# Side-chain changes in a nanobody designed against an acyl carrier protein

The target was an acyl carrier protein, or possibly one domain of it, from unclassified Candidatus Omnitrophota.

Target sequence: MTPNSALAVRESSKIKSDVRKLVAQIAKMDAGKVRESASIRDDLGIDSLAAMEILASIEKRLGIVIDEAKAFDVVTVEDLLDLVTQCLKKKKRL

Starting nanobody, numbered sequentially along the chain: QVQLVESGGGLVQVGGSLRLSCVVSGSIKRLGAMGWYRQAPGKRREMVADITSSGSTYYAGSVKGRFTISRDNAKKTSYLQMNNVKPEDTGVYYCRLIRREDYWGQGTQVTVSS

The two are predicted to dock like this:
Amino acid sequence: MTPNSALAVRESSKIKSDVRKLVAQIAKMDAGKVRESASIRDDLGIDSLAAMEILASIEKRLGIVIDEAKAFDVVTVEDLLDLVTQCLKKKKRL
Amino acid sequence: QVQLVESGGGLVQVGGSLRLSCVVSGSIKRLGAMGWYRQAPGKRREMVADITSSGSTYYAGSVKGRFTISRDNAKKTSYLQMNNVKPEDTGVYYCRLIRREDYWGQGTQVTVSS
């Protein structure tokens, strides 16, 4: 097992980039516009149905389960990325 | 209860600099992302810059390289440093606290004159 701090940071950055691209894909926008500070609902115009689709796609692609209660607290893209990263760390421990 | 107060606006010459401040007051558990928007007469309000809780920054293409957003979480403050200003930078600048319920300041006027 390889992770040191620098490698773990690079892997986290790749995952965050992949999630941002997925959000852009489902929201039908340029990936460059999916900034981490953006409100998923208010800035990106992602409604509840699209948000659920994004969560399901993330779960499928990354093989994780996202706690619905924690998903409720997501406001920005950064919040989503942090939650996904948290879920991936939990999965690797299991 | 939560209020955002902008300051630092005013008249500035083309090519000059101006620093805007936004102080968040009131009881709030987590600040979240903060941003600066502007609205010129007859135009829609547009994003200028924003900054995540962790400090990552994003800029509109029209201000990239000239403006800098920063934050001081201890002071509950965001700053917009405006350098090399242009006439198209004229407008009312609003700070935003990005939460489930957005909070906005009342705005501060920036006027760039030649």
């Amino acid at each position: 097992m390889t992770p040191n701090s620098a490698l773990a940071v690079r892997e986290s950055s790749k995952i965050k980039s992949d999630v941002r691209k997925l959000v852009a894909q489902i929201a039908k926008m340029d990936a460059g516009k999916v900034r981490e500070s953006a409100s998923i609902r208010d800035d990106l115009g992602i409604d509840s149905l699209a948000a659920m689709e994004i969560l399901a796609s993330i779960e499928k692609r990354l093989g994780i389960v996202i706690d619905e209660a924690k998903a409720f607290d997501v406001v920005t893209v950064e919040d989503l990325l942090d939650l996904v990263t948290q879920c991936l760390k939990k999965k690797k421990r299991l | 209860q939560v209020q955002l107060v902008e300051s630092g606006g005013g008249l500035v010459q083309v090519g000059g600099s101006l620093r805007l401040s936004c102080v968040v007051s009131g009881s709030i558990k987590r600040l979240g992302a903060m941003g600066w928007y502007r609205q010129a007469p007859g135009k829609r309000r547009e994003m200028v810059a924003d900054i995540t809780s962790s400090g990552s920054t994003y800029y509109a293409g029209s201000v990239k390289g000239r403006f800098t957003i920063s934050r001081d979480n201890a002071k509950k403050t965001s700053y917009l440093q405006m350098n090399n200003v242009k006439p198209e930078d004229t407008g009312v600048y609003y700070c935003r606290l990005i939460r489930r319920e957005d909070y906005w300041g009342q705005g501060t006027q920036v006027t760039v004159s030649s």

Every structure and binding outcome here came from computational prediction, not measurement.

## CDR3 and the CDR2 loop

The first design made the change Ile98Asn in CDR3, where the isoleucine rested against target Ser39. Were the binder to take it on, the predicted result would be a loss of binding. Asn98 hydrogen-bonded to the backbone of target Ser37 but left Ser39, and binder Arg100 lost its backbone bond to target Arg41 while gaining a salt bridge to Asp73. Nonpolar packing seemed worth more here than the new polar contacts.

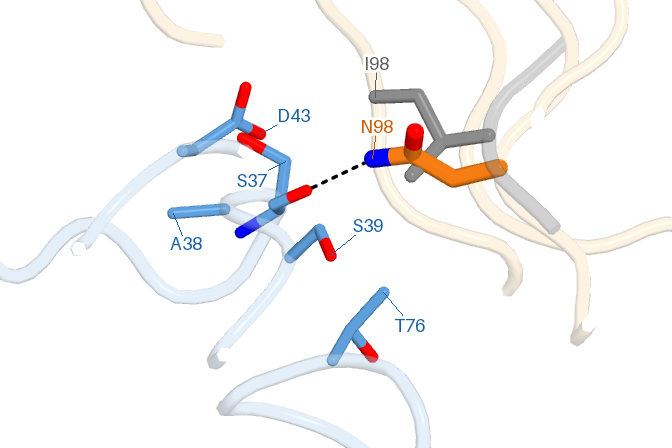
Ile98Asn near target Ser37 and Ser39, with the old side chain gray, the new one orange and target residues blue. These views use one predicted model apiece and draw its polar contacts as dashes; the description keeps to bonds found in a majority of the models.

Ser54Glu replaced a CDR2 serine that hydrogen-bonded to target Glu78. It was a likely setback in the prediction. Glu54 made a backbone bond to Glu78 but brought its negative charge close to that residue and target Asp82, which probably repelled it.

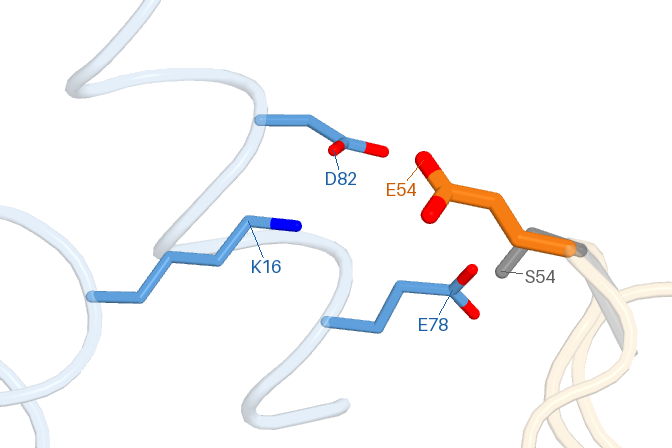
Ser54Glu near target Glu78 and Asp82.

Arg96Lys and Arg100His came together. Arg96 formed a salt bridge with target Asp43 and lay near Arg35, while Arg100 bonded to the target's Arg41 and Phe72 backbone and leaned on Phe72. With both changes in place, the target was predicted to be engaged far worse than by the parent. No reliable complex emerged, and this design alone could not separate the two effects.

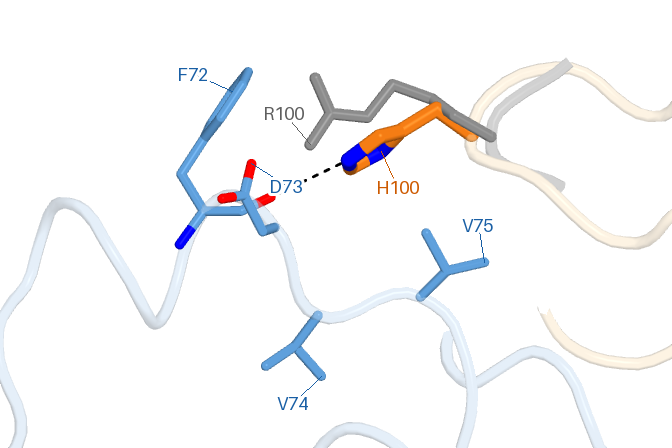
Arg100His near target Phe72, Asp73 and Val75.

Arg100Phe changed only the arginine lying against target Phe72. In that event, modelled affinity would probably decrease. Phe100 kept the backbone bond to target Arg41 and settled against Asp73, Val74 and Val75, but a phenyl ring could not donate the hydrogen bond to the Phe72 backbone. That loss may have outweighed the added packing.

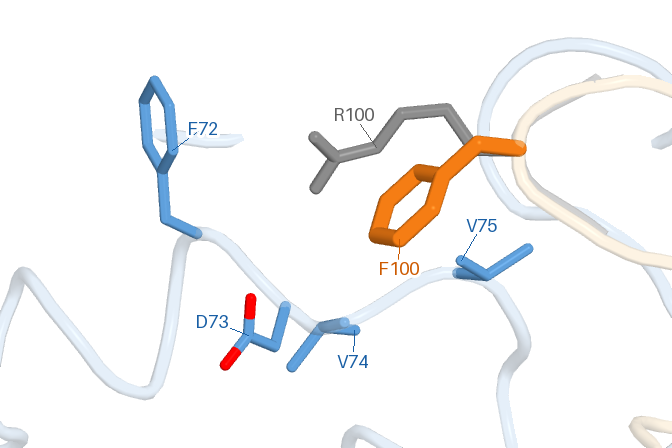
Arg100Phe near target Phe72, Asp73, Val74 and Val75.

Ile98Val trimmed a methyl group from the residue touching target Ser39. It seemed to leave predicted affinity higher, and this design became the parent. Val98 still met Ser39, so the contacts did not explain the gain, though a smaller branched side chain may have fitted more easily.

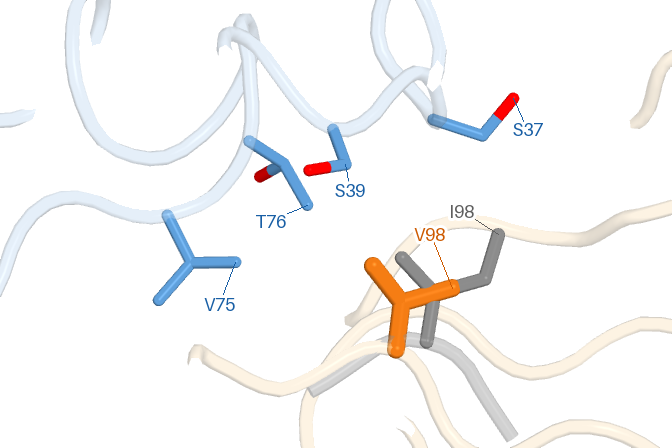
Ile98Val near target Ser39 and Thr76.

## Around the target's Asp42 and Asp43

Ser53Tyr was paired with Asp102Val. Ser53 bonded through its backbone to target Glu78, and Asp102 sat near the like charge of target Asp42. Were the binder to adopt both, the computed result would be weaker binding. Val102 packed against Asp42, but Tyr53 only grazed Glu78. Loosening that hold may have cost more than removing the repulsion gained, although neither change was tested alone.

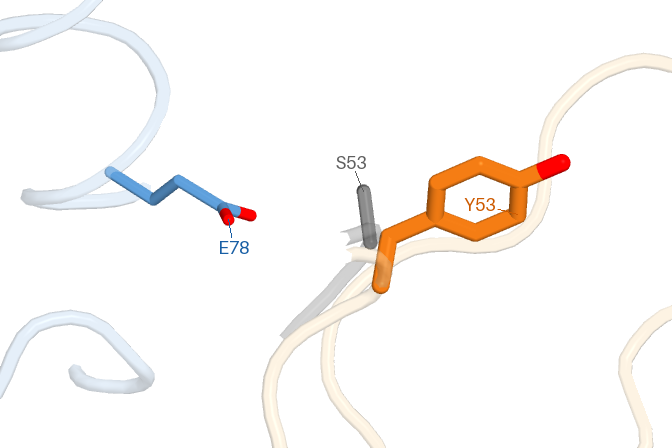
Ser53Tyr near target Glu78.

Arg99Phe and Asp102Tyr put aromatic rings in place of an arginine that just brushed target Val75 and the aspartate near target Asp42. The pair was likely a large setback for predicted binding. The binder found no dependable placement, so there were no contacts to show which ring was responsible.

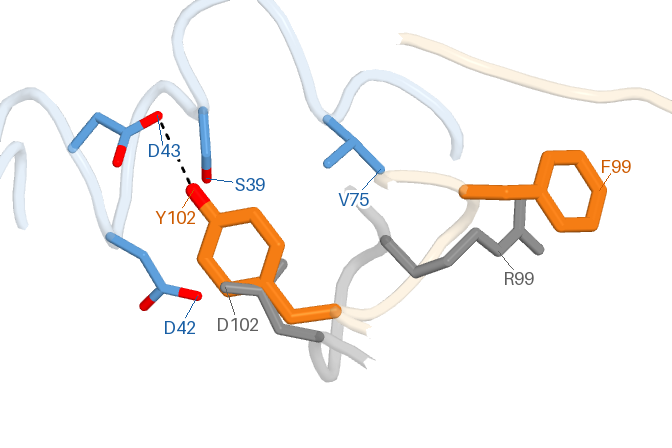
Arg99Phe and Asp102Tyr near target Asp42, Asp43 and Val75.

Arg96Lys then appeared alone, altering the salt-bridge partner of target Asp43. With lysine there, the modelled binder engaged the target far worse than the parent did. Again no reliable complex formed, so this change could have accounted for the earlier result with Arg100His. Positive charge was apparently not enough, and arginine's reach and flat, hydrogen-bonding guanidinium group probably mattered.

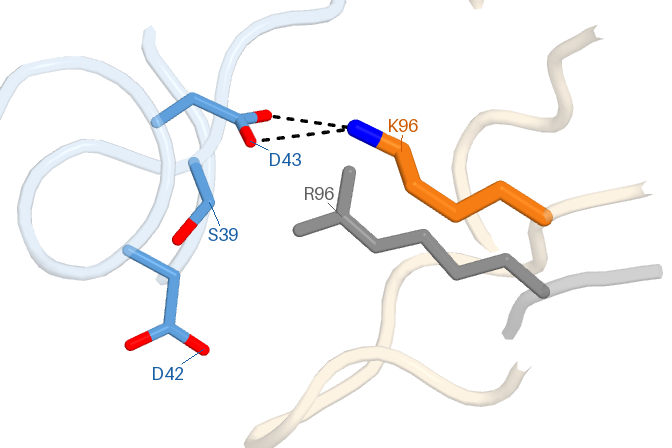
Arg96Lys near target Asp42 and Asp43.

## CDR2 against Glu36 and Glu78

Thr52Ser removed a methyl group from a residue that touched target Glu36 and Ser37 and hydrogen-bonded to Glu78. With that change, affinity was expected to increase, and it was carried forward. Ser52 stayed against Glu36 and Ser37 but let go of Glu78. Binder Ser56 gained a hydrogen bond to Glu36, while binder Tyr58 lost some packing. The smaller residue may have let the loop settle more comfortably around Glu36.

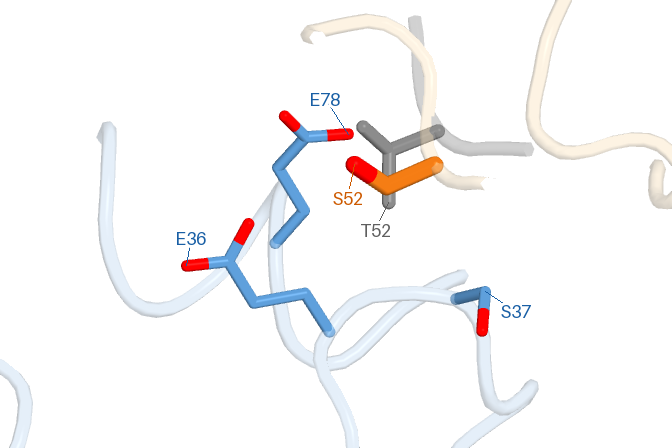
Thr52Ser near target Glu36, Ser37 and Glu78.

Ser52His placed a ring where that serine met target Glu36 and Ser37. It seemed to leave predicted affinity far lower. No trustworthy binding arrangement was found, plausibly because a site that preferred serine to threonine had no room for histidine.

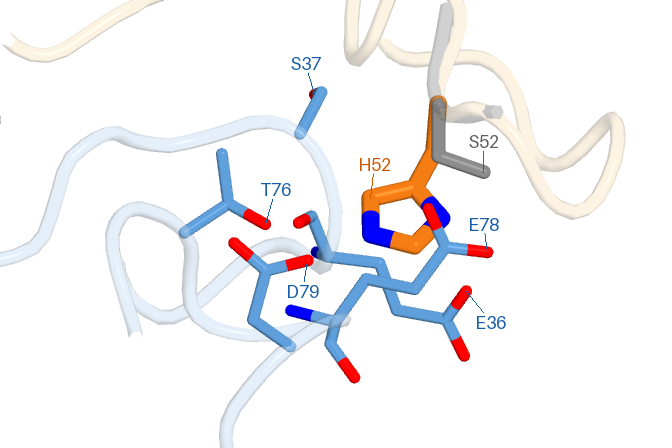
Ser52His laid onto the earlier design's pose, near target Glu36, Ser37 and Glu78.

Gly32Ser came with Ser53Arg. Gly32, in CDR1, had no lasting target contact, whereas Ser53 hydrogen-bonded to target Glu78. Were the binder to take on both, the predicted result would be better binding, and so this became the parent. Arg53 kept the backbone bond to Glu78, lay along that residue and formed salt bridges with target Asp79 and Asp82. Ser32 still made no consistent contact. Charge complementarity was the natural explanation, but no design isolated the arginine's contribution.

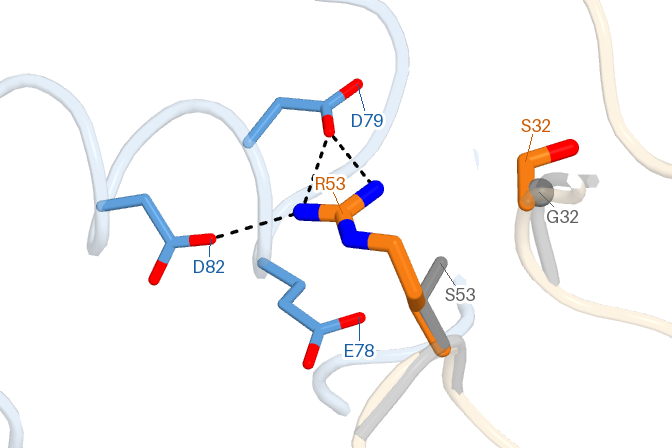
Ser53Arg and Gly32Ser, shown with target Glu78, Asp79 and Asp82.

## Around the target's Arg35, Ser37 and Ser39

Ile51Leu and Val98Leu were combined. Ile51 hardly reached target Ser37, and Val98 now sat against target Ser39 and Thr76. In the model, the pair was likely a major setback. Both leucines kept their predecessors' contacts, but binder Arg100 lost its bond to target Arg41 and its packing on Val75. A bulkier residue at 98 may have displaced CDR3, though an effect of Leu51 could not be excluded.

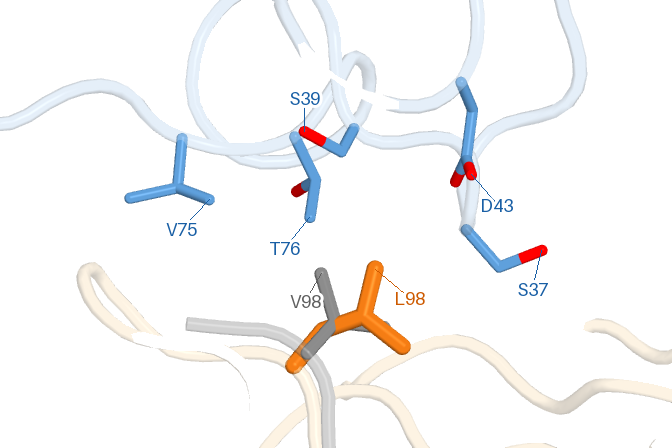
Val98Leu near target Ser39, Val75 and Thr76.

Asp50Asn neutralized a residue that packed against target Arg35 and Ser37, with a salt bridge to the former and a hydrogen bond to the latter. With it in place, predicted engagement was worse than the parent's. Asn50 scarcely touched either partner, and binder Ser56 lost its bond to target Glu36. Similar shape apparently could not substitute for the charge.

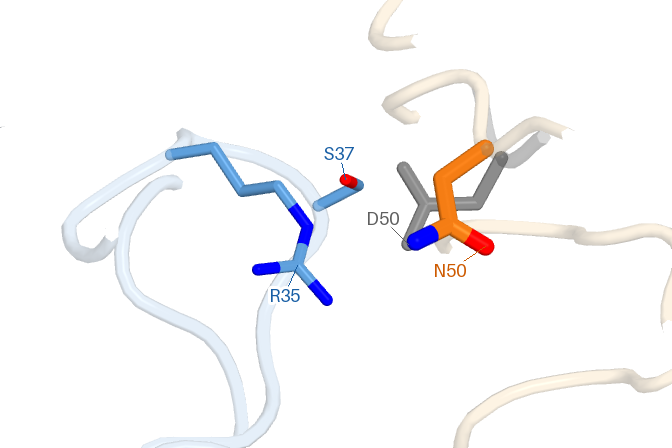
Asp50Asn near target Arg35 and Ser37.

Asp50Ser put a smaller neutral residue at the same contact with target Arg35 and Ser37. In that event, computed affinity would probably fall. Ser50 retained the hydrogen bond to Ser37 but not the packing or salt bridge. Both replacements therefore pointed to the importance of a carboxylate facing Arg35.

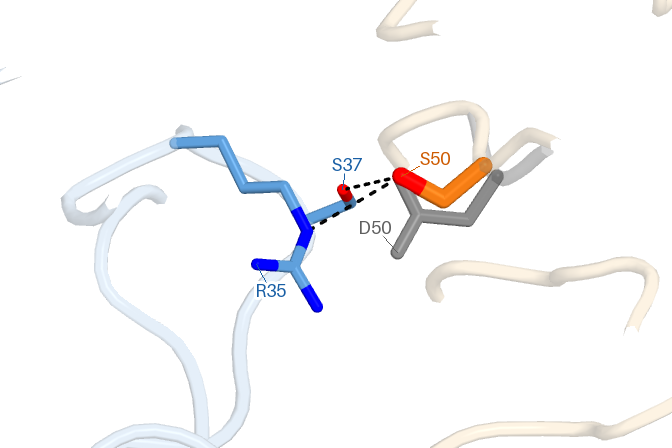
Asp50Ser near target Arg35 and Ser37.

## CDR1 and the CDR2 and CDR3 contacts

Arg30Leu replaced a CDR1 residue with no persistent target contact. It seemed to leave predicted affinity about where it was, and the parent was retained. Leu30 also stayed out of the interface, which probably explained the tolerance.

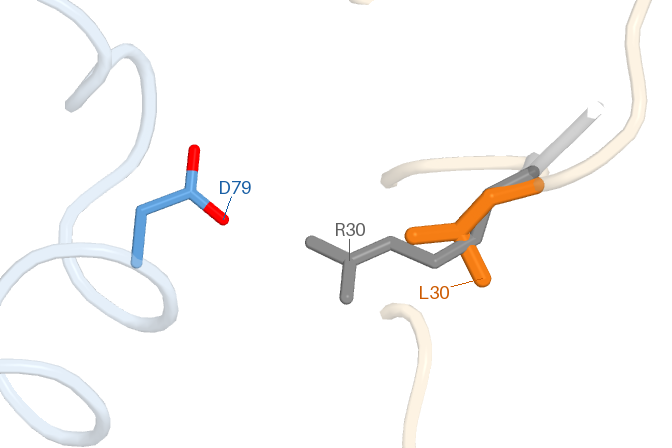
Arg30Leu, shown with target Asp79.

Val98Asn changed the valine resting on target Ser39 and Thr76. Were the binder to accept it, the expected result would be a large loss of binding. As before, Asn98 traded packing for a hydrogen bond to the backbone of target Ser37, and binder Arg100 lost its bond to target Arg41. The repeat suggested that nonpolar packing at 98 helped position CDR3.

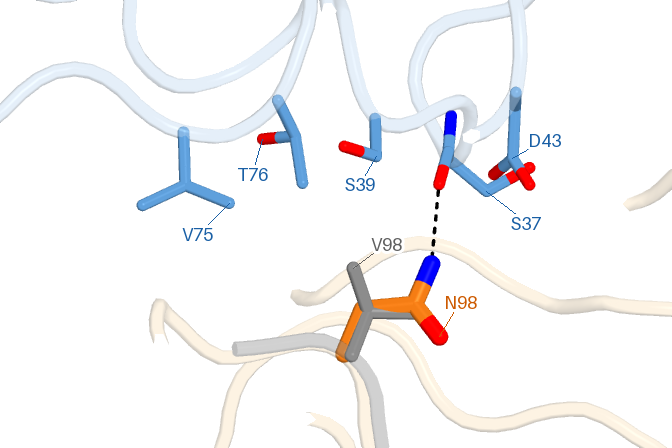
Val98Asn near target Ser37, Ser39 and Thr76.

Ser52Asn accompanied Arg100Trp. Ser52 touched target Glu36 and Ser37, while Arg100 bonded to the target's Arg41 and Phe72 backbone and lay on Val75. Together they were likely a severe setback for modelled binding. Asn52 hydrogen-bonded to Glu36 and Glu78, but binder Ser56 lost its own bond to Glu36. Trp100 kept the Arg41 and Val75 contacts but, like phenylalanine, missed the Phe72 backbone. Either change could have contributed.

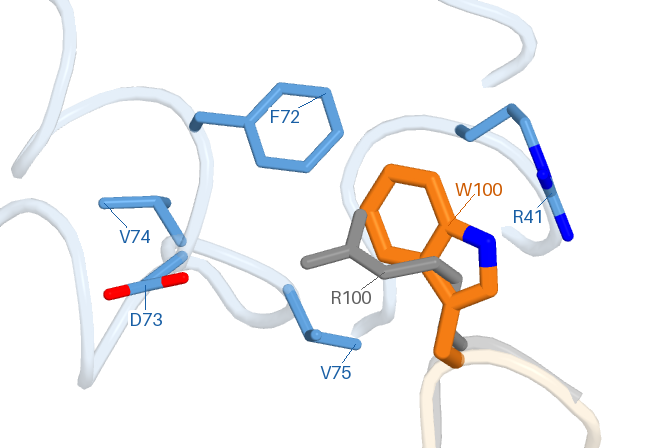
Arg100Trp near target Arg41, Phe72 and Val75.

## The whole interface

The best design carried Gly32Ser, Thr52Ser, Ser53Arg and Ile98Val. It was predicted to bind far better than the starting nanobody, with a confidently modelled interface.

Final sequence: QVQLVESGGGLVQVGGSLRLSCVVSGSIKRLSAMGWYRQAPGKRREMVADISRSGSTYYAGSVKGRFTISRDNAKKTSYLQMNNVKPEDTGVYYCRLVRREDYWGQGTQVTVSS

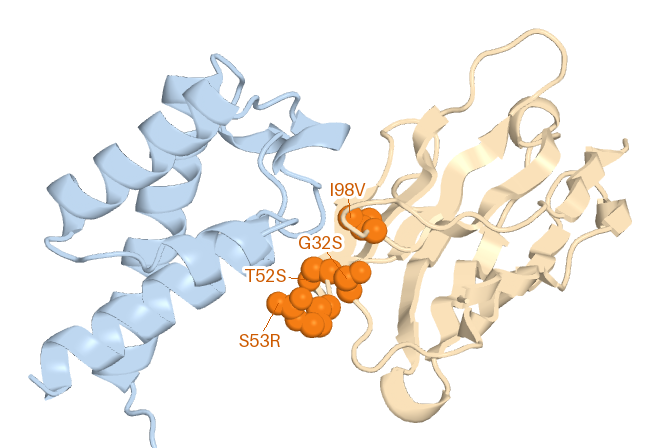
The final complex, with the target pale blue, the binder pale orange and the side chains that differ from the start as orange spheres.

The predictions favored matched charges: binder Asp50 against target Arg35, and binder Arg96 against target Asp43. They also favored arginine at binder position 100, bonding to the backbone of target Phe72. The target's acidic Glu78, Asp79 and Asp82 suited binder Ser54 and probably Arg53, although the latter arrived together with Ser32.

Where the fit appeared tight, they favored small residues: serine at binder position 52 against target Glu36 and Ser37, and valine at 98 against target Ser39 and Thr76. They disfavored a neutral residue at 50, a ring at 52, glutamate at 54, lysine at 96, asparagine at 98 and phenylalanine at 100. Designs with larger residues at 98 or aromatics at 100 generally fared worse, and a new hydrogen bond did not appear to compensate for lost packing.